Scientist: The target is a DUF86 domain-containing protein from Aeromonadaceae: MWELDYVHPQQGTTSIDNNGYLSAQQEHLDQCELDLAELQRRLSQAPWSRFEQRAAERTLQLLIKSCIGIAKQWSKQVTGKASNEALTAFNRLTDRQLIQVQIPWRKVVGLRNALVHDYLEVDTDIIRDVIASNYHQPLLEFARQGLIALGSVRSEASQ

The starting binder is a nanobody, numbered sequentially along its chain: QVQLVETGGGLVQAGGSLRLSCAASGNISSFNGMGWYRQAPGKQRELVAAILSSGFTFYADSVQGRFTISRDNAKNAVYLQMNSLTPEDTAVYFCNAVLLRRGPGGGIQNYWGQGTQVTVSS

The two are predicted to dock like this:
């Protein structure tokens, strides 16, 4: 659960430099990275316990959710158009050549949807092998790029 | 010790096709993941396509719809069919395999081939 800082009205202020959303998302990504690294380390020692398997599934789900949320915010910022669909947001960023990381977003969104919608027949070997193969790392890179981009934009007049 | 040998690289004109092969000395059905990375001069190595032991596949967005990864357990090989090639696909292509080994001296083990050059002329 995230605590968001209030964003004050911009009376007499030229920019919004203090955004609790960005700070909370950065901390969340750092925790995801640490947790996935520990899960990866444990995997090299022994098969995951059931607890570790659920932690891996949940952490990956949350990382993908963050990527989607960041993509929607970022694409809205650069296009002026909101998107209800994750793939539309990623496509808009890709069309503007803003994403440098090569990520199969359709597969990633599909995996998140499977993890959210319970789940019982998500192939546990897929989650293990994604983390063992380090395929989660580009997701962290994308999310951090997106947060940097969101933090760099100056406040503009209301649309 | 696993050895990976890439073949099938070369020079091709834009719009053309190549098929890369990666032959492994070990049983490829035991690997947790296999795939293809590429590295252009002065750039970092990037994932192009991967196939997990389950058969689940990934592709970089830049190659989606043009490249197809597959494996043939009987021939102990992984393939990358590359269609509609452009000069931006020019790179050294590396086969990679990932194996979990547990116990003392174990870990997540990455094996790499020596690479095969793909050059796409305009």
């Amino acid at each position: 659960m995230w605590e968001l800082d209030y964003v004050h009205p911009q009376q007499g202020t030229t920019s919004i430099d203090n955004n609790g959303y960005l700070s909370a998302q950065q901390e969340h990504l750092d925790q995801c990275e640490l947790d996935l690294a520990e899960l990866q380390r444990r995997l090299s020692q022994a098969p995951w316990s059931r607890f570790e398997q659920r932690a891996a599934e949940r952490t990956l789900q949350l990382l993908i959710k963050s990527c989607i949320g960041i993509a929607k915010q970022w694409s809205k910022q650069v296009t002026g158009k909101a998107s209800n669909e994750a793939l539309t947001a990623f496509n808009r960023l890709t069309d503007r050549q803003l994403i440098q990381v090569q990520i199969p977003w359709r597969k990633v969104v599909g995996l998140r949807n499977a993890l959210v919608h319970d789940y019982l027949e998500v192939d546990t070997d897929i989650i293990r092998d994604v983390i063992a193969s380090n395929y989660h790392q580009p997701l962290l890179e994308f999310a951090r790029q997106g947060l940097i981009a969101l933090g760099s934009v100056r406040s503009e007049a209301s649309q | 010790q696993v050895q990976l040998v890439e073949t099938g690289g070369g020079l091709v004109q834009a719009g053309g096709s190549l098929r890369l092969s990666c032959a492994a000395s070990g049983n490829i059905s035991s690997f947790n993941g296999m795939g293809w990375y590429r590295q252009a001069p002065g750039k970092q190595r990037e994932l192009v396509a991967a196939i997990l032991s389950s058969g689940f596949t990934f592709y970089a967005d830049s190659v989606q719809g043009r490249f197809t990864i597959s494996r043939d357990n009987a021939k102990n090989a992984v393939y990358l069919q590359m269609n509609s090639l452009t000069p931006e696909d020019t790179a050294v292509y590396f086969c990679n395999a990932v194996l979990l080994r547990r116990g003392p001296g174990g870990g997540i083990q990455n094996y790499w081939g020596q690479g095969t050059q793909v050059t796409v002329s305009s």

Colleague: Every structure and effect here is a computed prediction, not a measurement.

Scientist: I'm deciding whether to order the binder's F58M variant. Does it bind better or worse than the starting sequence?

Colleague: Worse; predicted binding drops. F58, in CDR2, rests against target P104 and Y135. With methionine, the binder cannot be placed reliably, so lost ring packing is only a possible explanation.

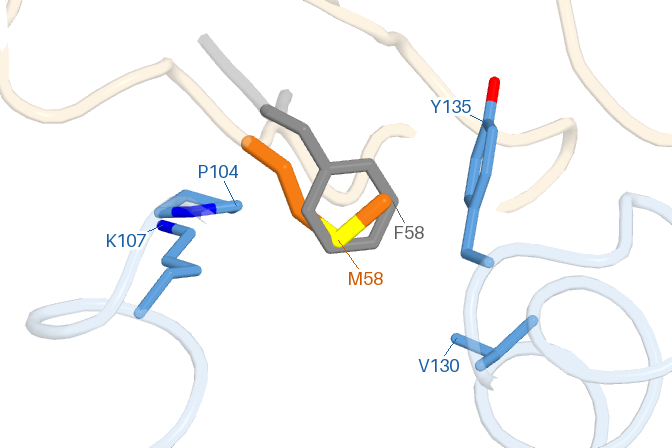
F58M beside target P104, K107, V130 and Y135, with the old side chain gray, the new one orange and target residues blue. Only one of the repeated predictions is pictured each time, with dashes for its possible hydrogen bonds; a bond that most other predictions lack is treated as absent in the text.

Scientist: Is L100F, in CDR3, going to bind worse than the parent sequence?

Colleague: Yes, it is predicted to. L100 lies against target L43, and the variant has no dependable modelled arrangement. A rigid aromatic ring may fit poorly where leucine sits.

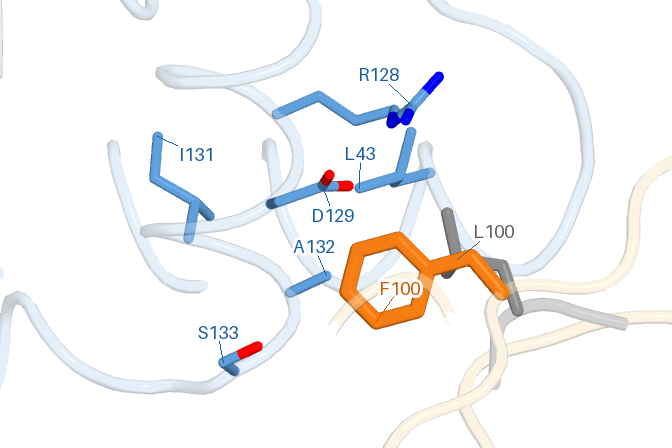
L100F laid onto the parent's pose, with target L43, R128, D129, I131, A132 and S133.

Scientist: Is G103H, also in CDR3, predicted to bind more strongly?

Colleague: No, more weakly in the prediction. G103 only grazes target S44 and Q45, and the variant's placement is uncertain, so the contacts don't explain the loss.

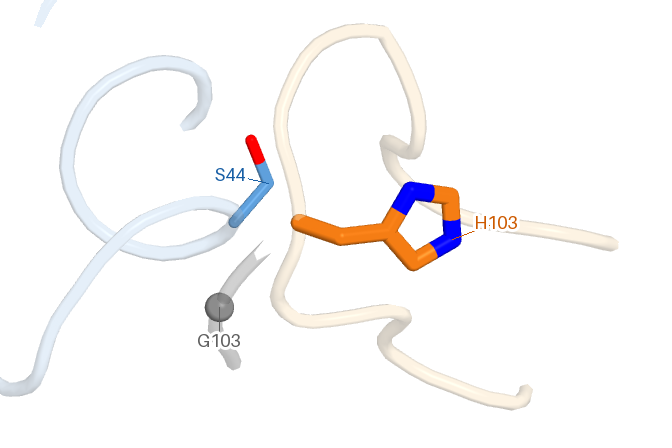
G103H with target S44.

Scientist: Would you expect G33S, in CDR1, to destabilise the complex?

Colleague: No, the complex is predicted to be much more stable. Glycine hardly reaches target S133, whereas serine hydrogen-bonds to it and sits against target Y135. A small polar side chain seems to use space that glycine leaves empty. G33S joins the parent sequence.

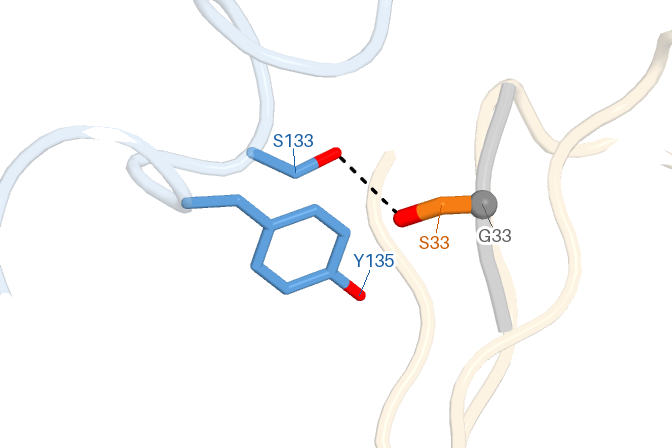
G33S with target S133 and Y135.

Scientist: Does V98T, in CDR3, retain, exceed or fall short of that new parent's binding?

Colleague: Its predicted binding falls short. Both side chains touch target S133, but binder L100 loses its contact with target A132. Threonine has valine's shape with a hydroxyl in place of a methyl, which may be costly to bury without a hydrogen-bond partner.

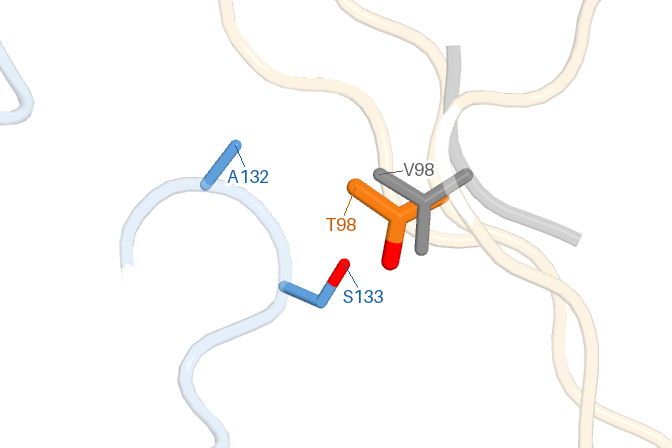
V98T with target A132 and S133.

Scientist: Good or bad for binding: T57P, in CDR2?

Colleague: Very bad, by prediction. The backbone of T57 hydrogen-bonds to target K107, and the proline variant finds no convincing placement. Proline restricts backbone geometry, so it may distort the stretch that makes this bond.

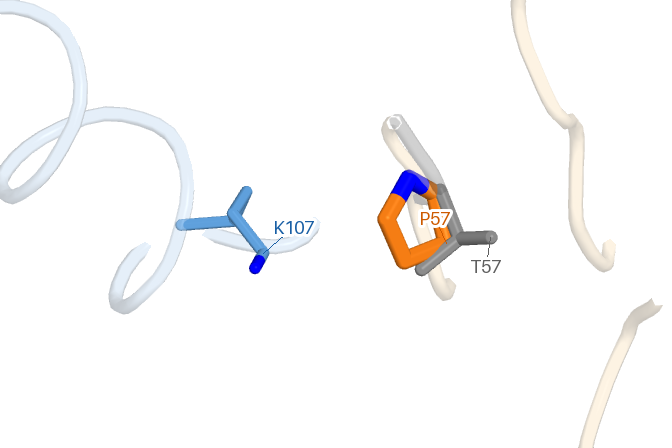
T57P with target K107.

Scientist: Suppose I order S33A. Does it bind better or worse than the parent sequence?

Colleague: Worse; computed binding drops. Alanine keeps the contact with target Y135 but loses the hydrogen bond to target S133. Since serine outperforms both glycine and alanine, its hydroxyl probably matters. S33 stays.

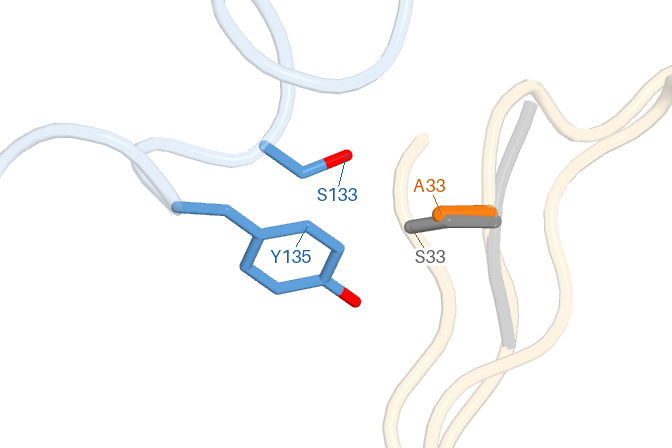
S33A with target S133 and Y135.

Scientist: Is F56H, in CDR2, going to bind worse?

Colleague: Yes, far worse in the prediction. F56 leans on target K107 and I126, while the histidine variant has no trustworthy binding position. A more polar ring may be a poor match for isoleucine and the hydrocarbon part of lysine.

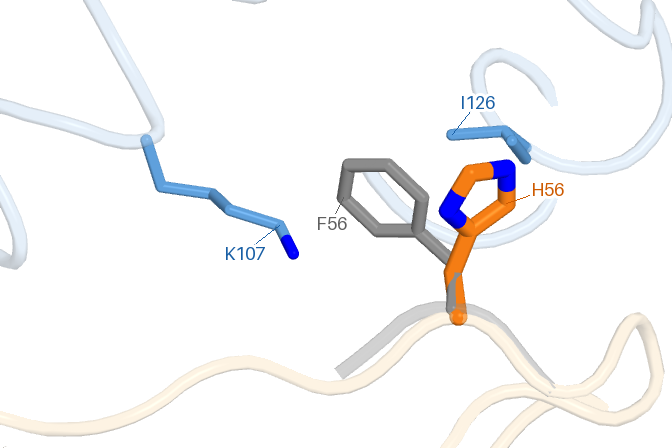
F56H laid onto the parent's pose, with target K107 and I126.

Scientist: Is L52I, in the same loop, predicted to bind more strongly?

Colleague: No, it is predicted to bind far more weakly. L52 nestles among target I126, D129 and Y135, and the variant's contacts are uncertain. Isoleucine is the same size but branches nearer the backbone, which suggests that this spot is selective about shape.

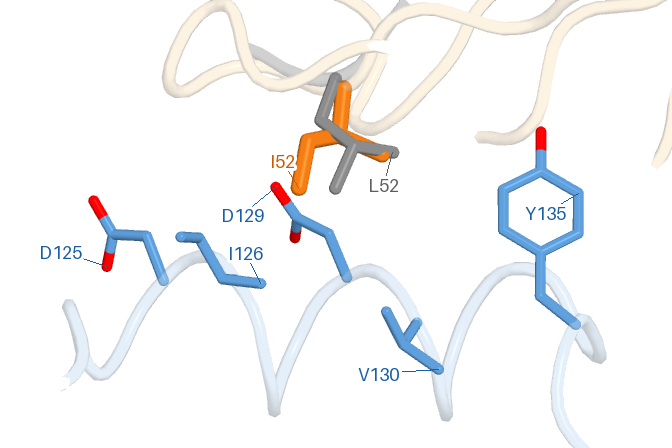
L52I with target D125, I126, D129, V130 and Y135.

Scientist: Would you expect L100Q to destabilise the complex?

Colleague: No, predicted stability stays about the same. In the current parent, L100 touches target L43, R128 and A132. Glutamine touches target L43 and S44 and hydrogen-bonds to the L43 backbone, while binder N32 gains contact with target A132. The gains may offset the losses, and the parent keeps leucine.

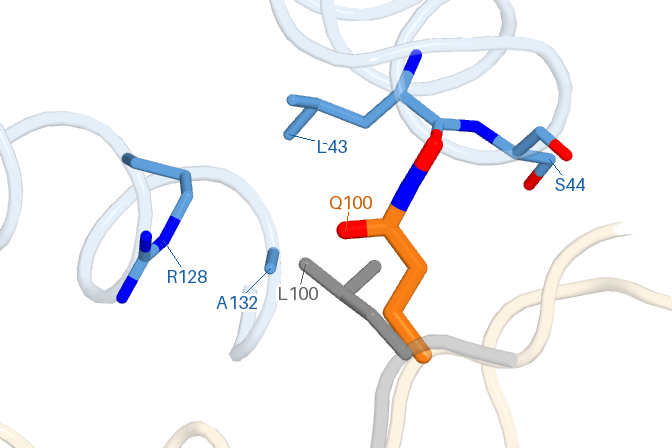
L100Q with target L43, S44, R128 and A132.

Scientist: Does F56L retain, exceed or fall short of the parent's binding?

Colleague: It retains it, as modelled. Leucine still meets target I126, though the contact with target K107 goes, as does that between binder L100 and target A132. Given the histidine result, hydrophobicity seems more important here than a ring. The parent keeps F56.

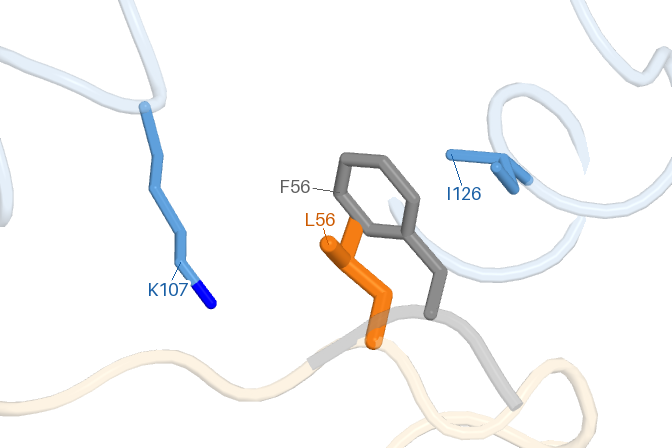
F56L with target K107 and I126.

Scientist: Good or bad for binding: F58M, now on the parent carrying S33?

Colleague: Good; predicted binding improves. Here F58 contacts target P104, K107, V130 and Y135, and methionine keeps only P104 and Y135, so the contacts don't explain the gain. The background differs from the earlier attempt only by G33S, and binder S33 also touches target Y135, so the two positions may influence each other. F58M is carried forward.

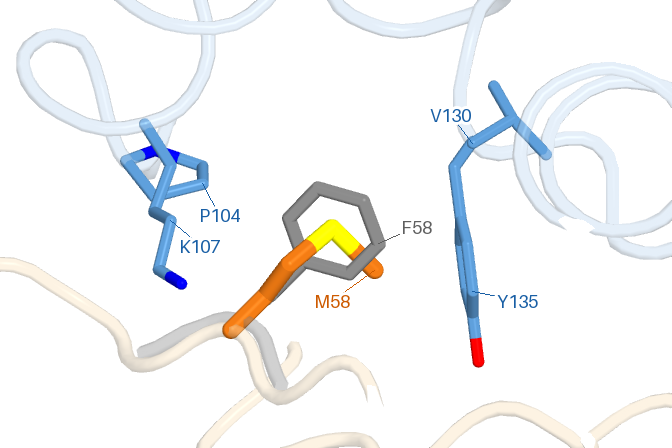
F58M with target P104, K107, V130 and Y135.

Scientist: I'm considering ordering Y59E, in CDR2. Does it bind better or worse than this updated parent?

Colleague: Far better; predicted binding rises sharply. Tyrosine merely brushes target P104, whereas glutamate forms a salt bridge with target K107. New hydrogen bonds also link binder S33 to target Y135, binder T57 to target K107, and binder D61 to the backbone of target W105. Pairing with the lysine's positive charge plausibly helps settle the surrounding interface. Y59E enters the parent sequence.

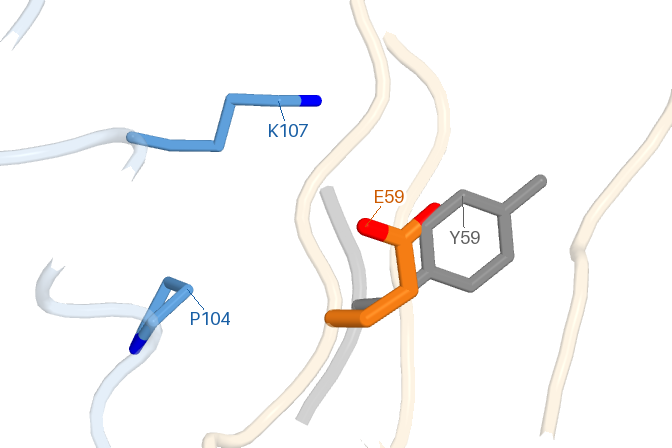
Y59E with target P104 and K107.

Scientist: Is L100Y going to bind worse than that?

Colleague: Yes, it is predicted to be much worse. L100 now touches target L43 and S44. Tyrosine keeps both, reaches target Q40 and A132, and hydrogen-bonds to the Q40 backbone. Binder N32 gains contact with target A132, binder R102 trades target Q45 for S44, and binder G103 forms a backbone hydrogen bond with that serine.

However, binder I108 loses target A132, and the binder's framework residue L47 loses target Y135. As with phenylalanine, the ring may be hard to accommodate, perhaps shifting CDR3 at a cost the new contacts cannot repay.

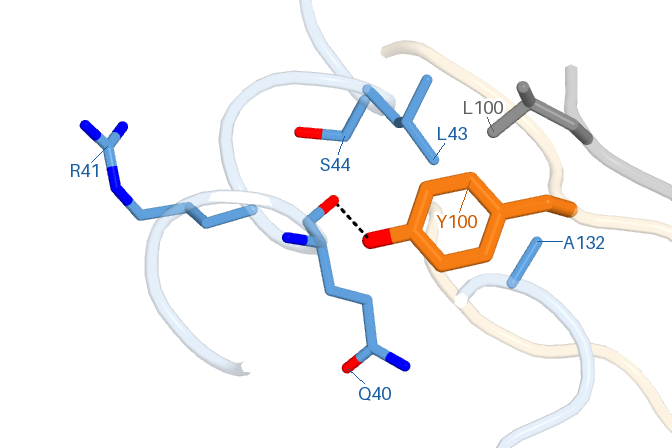
L100Y with target Q40, R41, L43, S44 and A132.

Scientist: Is I108M, in CDR3, predicted to bind more strongly?

Colleague: No, predicted binding is comparable. Methionine keeps isoleucine's contacts with target Q40 and A132 and adds target L43. Binder N32 and R102 pick up target A132 and S44, respectively, while binder L47 loses target Y135. Either hydrophobic side chain seems to serve, and the parent keeps I108.

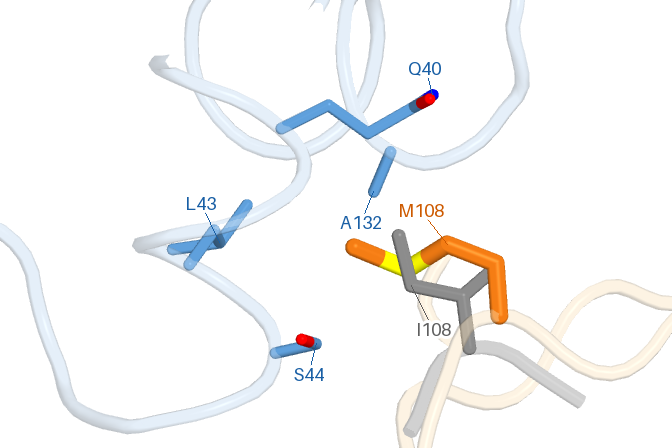
I108M with target Q40, L43, S44 and A132.

Scientist: Which sequence comes out best overall?

Colleague: G33S+F58M+Y59E, which has a confidently modelled interface and is predicted to bind far better than the start: QVQLVETGGGLVQAGGSLRLSCAASGNISSFNSMGWYRQAPGKQRELVAAILSSGFTMEADSVQGRFTISRDNAKNAVYLQMNSLTPEDTAVYFCNAVLLRRGPGGGIQNYWGQGTQVTVSS

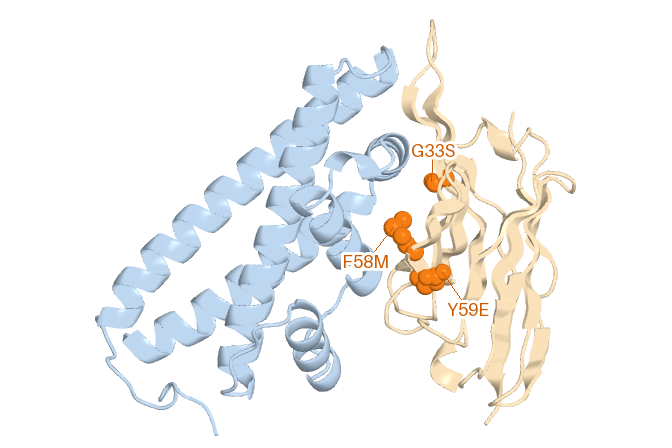
The whole final complex, with the target pale blue, the binder pale orange and the side chains of G33S+F58M+Y59E as orange spheres.

Scientist: So what does this target want from a binder?

Colleague: The predictions favor well-fitted hydrophobic contacts supported by specific polar ones. At target S133 and Y135, they favor a small hydroxyl-bearing side chain, serine, at binder position 33. At target K107, they favor a negative charge at binder position 59, alongside the backbone hydrogen bond from T57. Binder N32 and S53 hydrogen-bond to target D129, though no replacement tests them.

Across target P104, I126 and Y135, the preferred binder residues are leucine at 52, phenylalanine or leucine at 56, and methionine at 58 once S33 is present. In CDR3, the predictions favor valine at 98 against target S133, and accept leucine or glutamine at 100 and isoleucine or methionine at 108.

They disfavor isoleucine at binder position 52, histidine at 56 or 103, proline at 57, threonine at 98, and phenylalanine or tyrosine at 100, even where the bigger side chain reaches more of the target.